# Antibody Fv variants against an Mrr domain protein

The target is a type IV restriction endonuclease Mrr domain-containing protein from Thermoprotei.

Target sequence: MPKRRGSRLEDLVASRYRKAGYDVRKHLITDMGEIDVFSRRNRKRFAIEVKSGKQTLTSTDVWKHIRKSRSLRAKPKFIVGPNVKFTSKARSIAKELGVSIMRLKFSRRKGRK

Starting Fv, numbered sequentially along each chain: VH: EVQLVESGGGLVQPGGSLRLSCAASGFTFSSYAMTWVRQAPGKGLEWVSVIGFDGDTDYADSVKGRFTISRHNSKNTLFLQMNSLRAEDTAVYYCARVGDLIQFDVWGQGTTVTVSS VL: DIQMTQSPSSLSASVGDRVTITCRASQSINLWLNWYQQKPGKAPKLLIFAARYLHTGAPSRFSGSGSGTDFTLTISSLQPEDFATYYCQQDNLYSPYTFGQGTKLEIK

All structures and binding effects described here come from computation rather than measurement.

## 1. Light-chain L31S

With light-chain L31S, the binder is predicted to hold the target more firmly. The CDR-L1 leucine rests against target E96 and L97, whereas serine hydrogen-bonds to the E96 backbone. A small polar group probably suits this spot better than a hydrocarbon. This candidate becomes the template for further replacements.

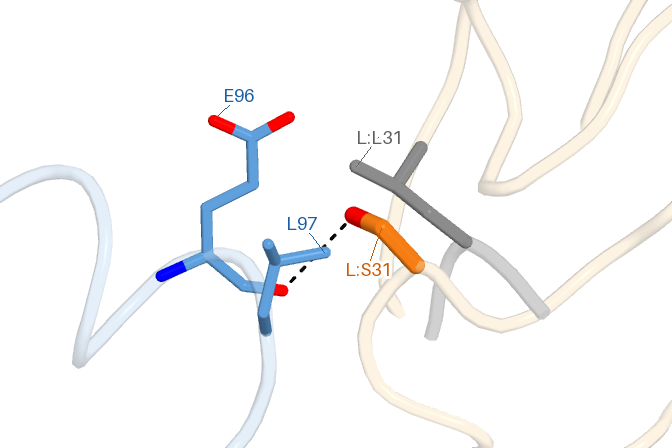
Light-chain L31S beside target E96 and L97, with the old side chain gray, the new one orange and target residues blue. Dashes in these pictures mark polar contacts in a single prediction; some don't hold up in repeat predictions, and the text doesn't count them.

## 2. Light-chain S31L, Y53N and L93D

Together, light-chain S31L, Y53N and L93D appear in the model to impair binding severely. They remove the serine's hydrogen bond, the CDR-L2 tyrosine lying against target W63, and the CDR-L3 leucine touching target R73, A74 and K75. No reliable complex emerges, and individual effects cannot be separated. The template stays.

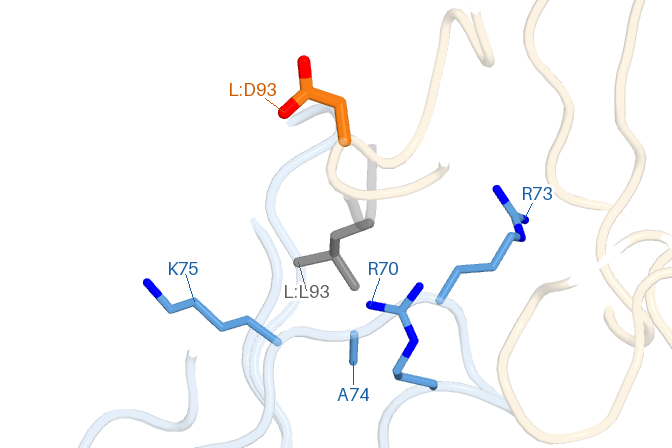
Light-chain L93D, laid onto the template's pose, near target R70, R73, A74 and K75.

## 3. Heavy-chain I102F

For heavy-chain I102F, the computed binding verdict is much worse. The CDR-H3 isoleucine contacts target R70 and R73, but phenylalanine keeps only R73. The heavy-chain L101 backbone also loses its hydrogen bond to target R70, and heavy-chain D54 its salt bridge to target R45. The ring may be too bulky here, so isoleucine is retained.

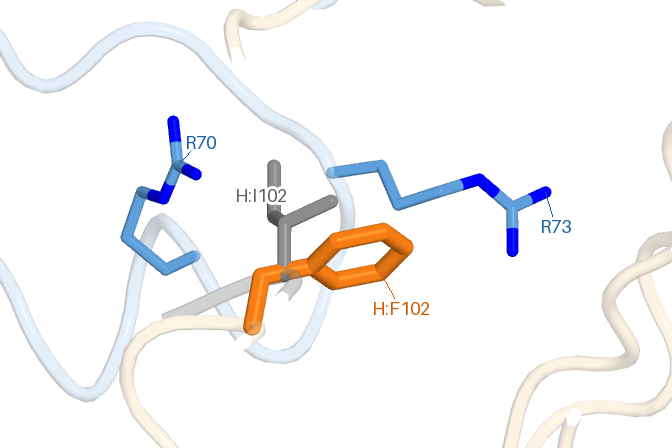
Heavy-chain I102F with target R70 and R73.

## 4. Heavy-chain L101S

On this prediction, heavy-chain L101S would make binding far weaker. The CDR-H3 leucine lies against W63, R67 and R70 on a target helix. Serine is too short and polar to cover the tryptophan ring and arginine stems, which may explain why no convincing pose is found. Leucine stays.

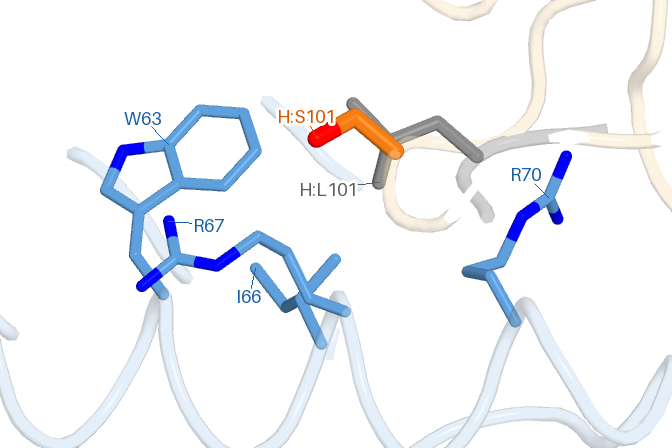
Heavy-chain L101S facing target W63, I66, R67 and R70.

## 5. Light-chain L93A

Predicted affinity following light-chain L93A turns out higher. Alanine gives up the leucine's contacts with target R73 and A74 but keeps K75. Light-chain Y94 now reaches target R45, and heavy-chain D58 settles against target R43, although heavy-chain I102 leaves target R73. Removing bulk plausibly lets CDR-L3 seat better. This candidate becomes the template.

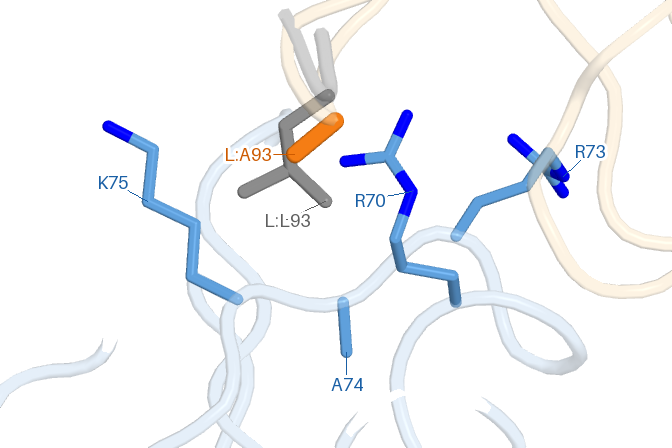
Light-chain L93A near target R70, R73, A74 and K75.

## 6. Light-chain D91P

With light-chain D91P, the modelled binder holds the target about as firmly. Proline loses the CDR-L3 aspartate's salt bridge to target R70 but preserves the backbone hydrogen bond to it. The charge therefore seems dispensable. The template is unchanged.

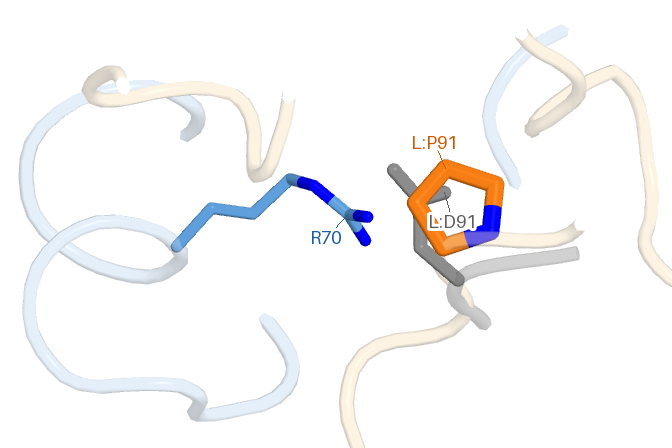
Light-chain D91P beside target R70.

## 7. Light-chain N92W

Light-chain N92W appears, by computation, to impair binding greatly. The CDR-L3 asparagine only grazes target R70 and K75, while tryptophan presses against K75 and G98. However, light-chain A93 loses target K75, and light-chain Y94 loses its hydrogen bond to the target R45 backbone. The large ring seems to displace its neighbours and is not kept.

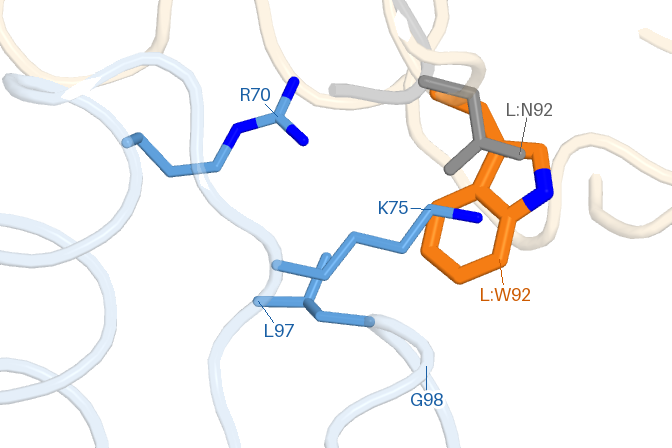
Light-chain N92W among target R70, K75, L97 and G98.

## 8. Heavy-chain F53Y with light-chain S95R and Y97M

For heavy-chain F53Y with light-chain S95R and Y97M, the predicted verdict is much poorer binding. The CDR-H2 tyrosine adds target T30 and S71 to the phenylalanine's L72 contact. In CDR-L3, arginine hydrogen-bonds to the target N42 backbone but brings positive charge close to target R43, and methionine loses a faint contact with target R73. Light-chain Y94 also leaves target R45. Repulsion may contribute, but no replacement is isolated, and none is kept.

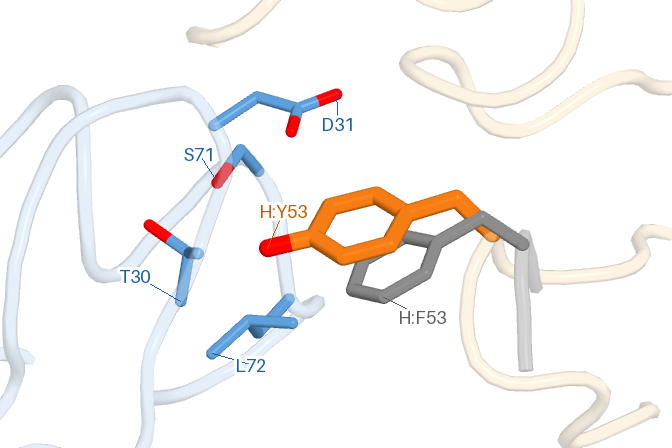
Heavy-chain F53Y with target T30, D31, S71 and L72.

## 9. Heavy-chain G52S with light-chain N92V and A93D

On this prediction, heavy-chain G52S with light-chain N92V and A93D would weaken binding sharply. In the template, the CDR-H2 glycine skims target R73, the asparagine skims target R70 and K75, and the alanine touches K75. The candidate has no dependable pose, so contacts cannot explain the loss. The template stands.

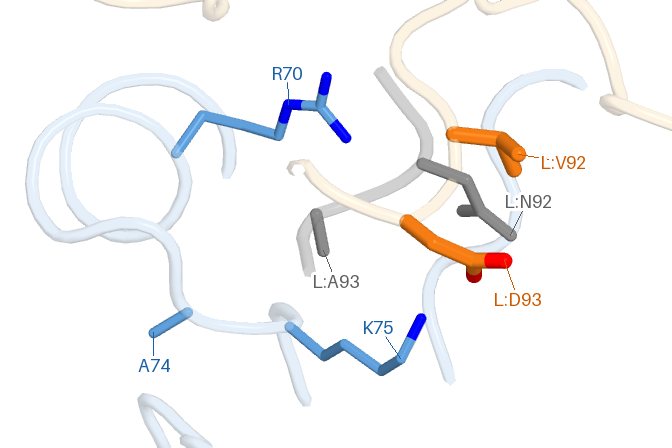
Light-chain A93D and N92V near target R70, A74 and K75.

## 10. Heavy-chain D56Q with light-chain N30F and W32D

Computed affinity following heavy-chain D56Q with light-chain N30F and W32D turns out far lower. The CDR-H2 aspartate's salt bridges to target R40, R45 and R73 disappear. So do the CDR-L1 contacts of asparagine with target L97 and G98, and of tryptophan with target I66, R70 and L97. The binder adopts a different pose, with light-chain D32 pairing with target R16 and K19. Losing charged and hydrophobic anchors together probably undermines the original site. All are discarded.

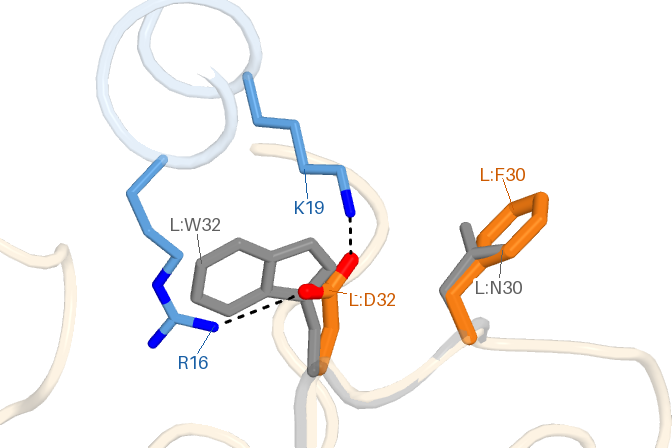
Light-chain W32D and N30F near target R16 and K19, with the old binder laid onto the new pose.

## 11. Heavy-chain G52I with light-chain A50G and Y53S

With heavy-chain G52I and light-chain A50G and Y53S, the binder is expected to hold the target far less firmly. Isoleucine adds bulk near target R73, while the CDR-L2 replacements remove a slight contact with target L97 and the ring against target W63. No credible complex results. Either crowding or lost aromatic contact could be responsible, and the template remains.

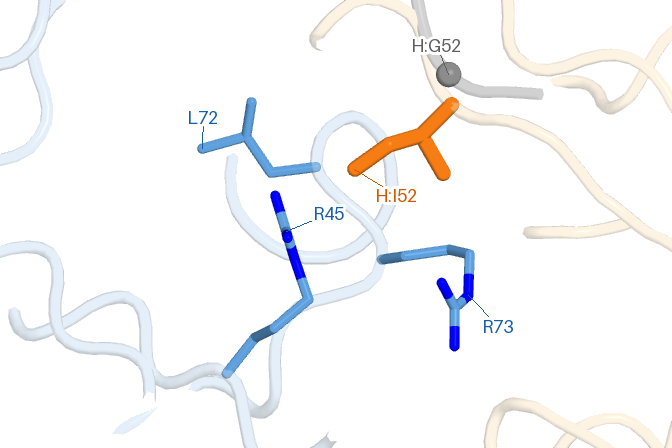
Heavy-chain G52I near target R45, L72 and R73.

## 12. Heavy-chain L101A with light-chain N30L and R52N

Heavy-chain L101A with light-chain N30L and R52N appears to impair predicted binding heavily. The set shortens the leucine covering target W63 and R67, alters the contact with target L97 and G98, and removes the CDR-L2 arginine that pairs with target E96. The pose is uncertain. The result echoes heavy-chain L101S, though the other replacements may contribute. None is adopted.

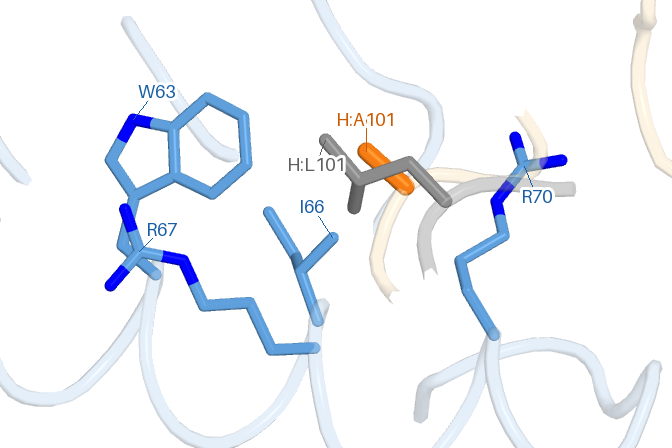
Heavy-chain L101A opposite target W63, I66, R67 and R70.

## 13. Light-chain Y94K

For light-chain Y94K, the modelled verdict is worse binding. The CDR-L3 tyrosine spans target R43, K44, R45 and K75 and hydrogen-bonds to the R45 backbone. Lysine still lies against R45 but loses that bond and places positive charge near target R43 and R73. In this template, it apparently gains too little to offset those costs, so tyrosine stays.

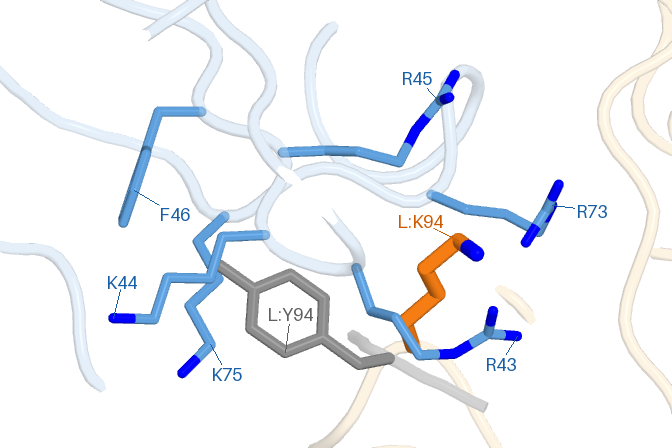
Light-chain Y94K amid target R43, K44, R45, F46, R73 and K75.

## 14. Light-chain P96T

On this prediction, light-chain P96T would make binding weaker. Both residues only brush target R43. Heavy-chain D58 gains a salt bridge to target R73, while light-chain A93 loses target K75. Direct contacts explain little, though proline may help hold CDR-L3 in shape. It is retained.

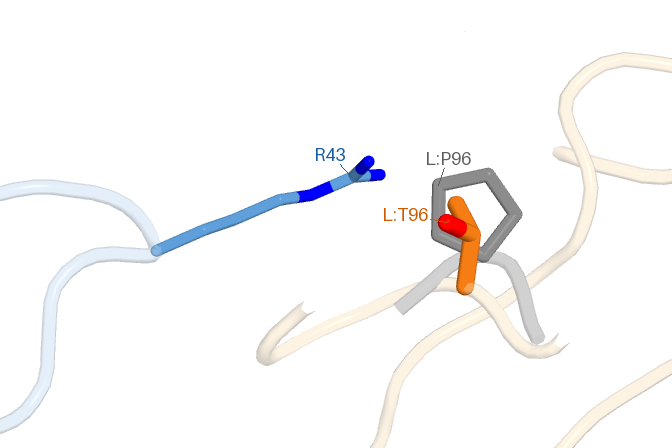
Light-chain P96T beside target R43.

## 15. Light-chain D91N, A93D and Y94K

Predicted affinity following light-chain D91N, A93D and Y94K turns out higher. Asparagine gives up the salt bridge to target R70 but keeps the backbone hydrogen bond, and the new aspartate pairs with target K75. Lysine, still near like charges, now lies along target R43, R45 and R73, and its backbone hydrogen-bonds to R73. Heavy-chain D58 gains a salt bridge to target R73, while heavy-chain D56 loses its bridge to target R40.

Light-chain Y94K is unfavorable alone, and light-chain D93 also occurs in the much poorer candidates 2 and 9. The gain therefore seems to depend on the combination, which becomes the template.

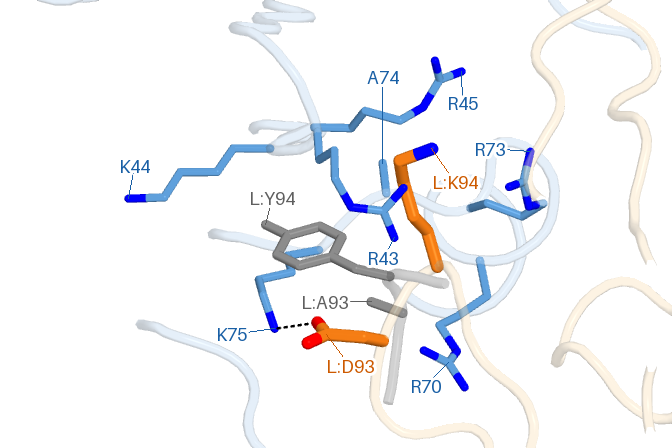
Light-chain Y94K and A93D with target R43, K44, R45, R70, R73, A74 and K75.

## The resulting design and what the target favors

Candidate 15 is the best overall, with a confidently modelled interface and far stronger predicted binding than the starting Fv. It carries light-chain L31S, D91N, A93D and Y94K.

Final sequence: VH: EVQLVESGGGLVQPGGSLRLSCAASGFTFSSYAMTWVRQAPGKGLEWVSVIGFDGDTDYADSVKGRFTISRHNSKNTLFLQMNSLRAEDTAVYYCARVGDLIQFDVWGQGTTVTVSS VL: DIQMTQSPSSLSASVGDRVTITCRASQSINSWLNWYQQKPGKAPKLLIFAARYLHTGAPSRFSGSGSGTDFTLTISSLQPEDFATYYCQQNNDKSPYTFGQGTKLEIK

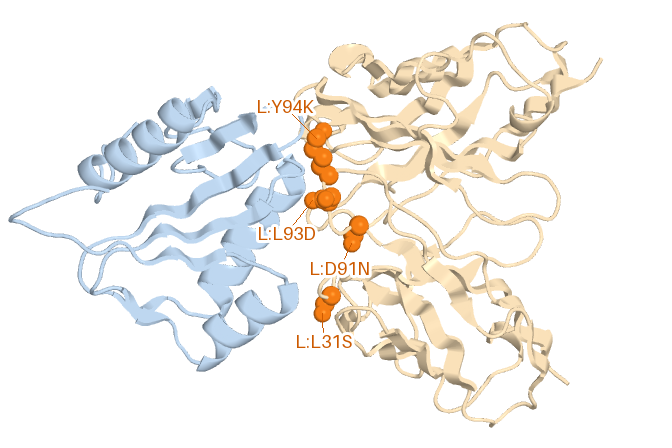
The whole final complex, with the target pale blue, the binder pale orange and side chains that differ from the start as orange spheres.

The predictions favor aliphatic side chains at heavy-chain L101 and I102, against target W63, R67, R70 and R73. The best design also keeps the aromatic light-chain W32 on target I66, R70 and L97, and light-chain Y53 on target W63. Heavy-chain D54, D56 and D58 complement target R43, R45 and R73, while light-chain R52 pairs with target E96. These aromatic and charged residues are never tested singly.

A small hydrogen-bond donor is favored at light-chain 31. Light-chain 91 needs no charge, and light-chain 93 does well as alanine, or as aspartate alongside light-chain N91 and K94. The predictions disfavor shrinking heavy-chain L101, placing large rings at heavy-chain 102 or light-chain 92, replacing light-chain P96 with threonine, and introducing lysine at light-chain 94 on its own.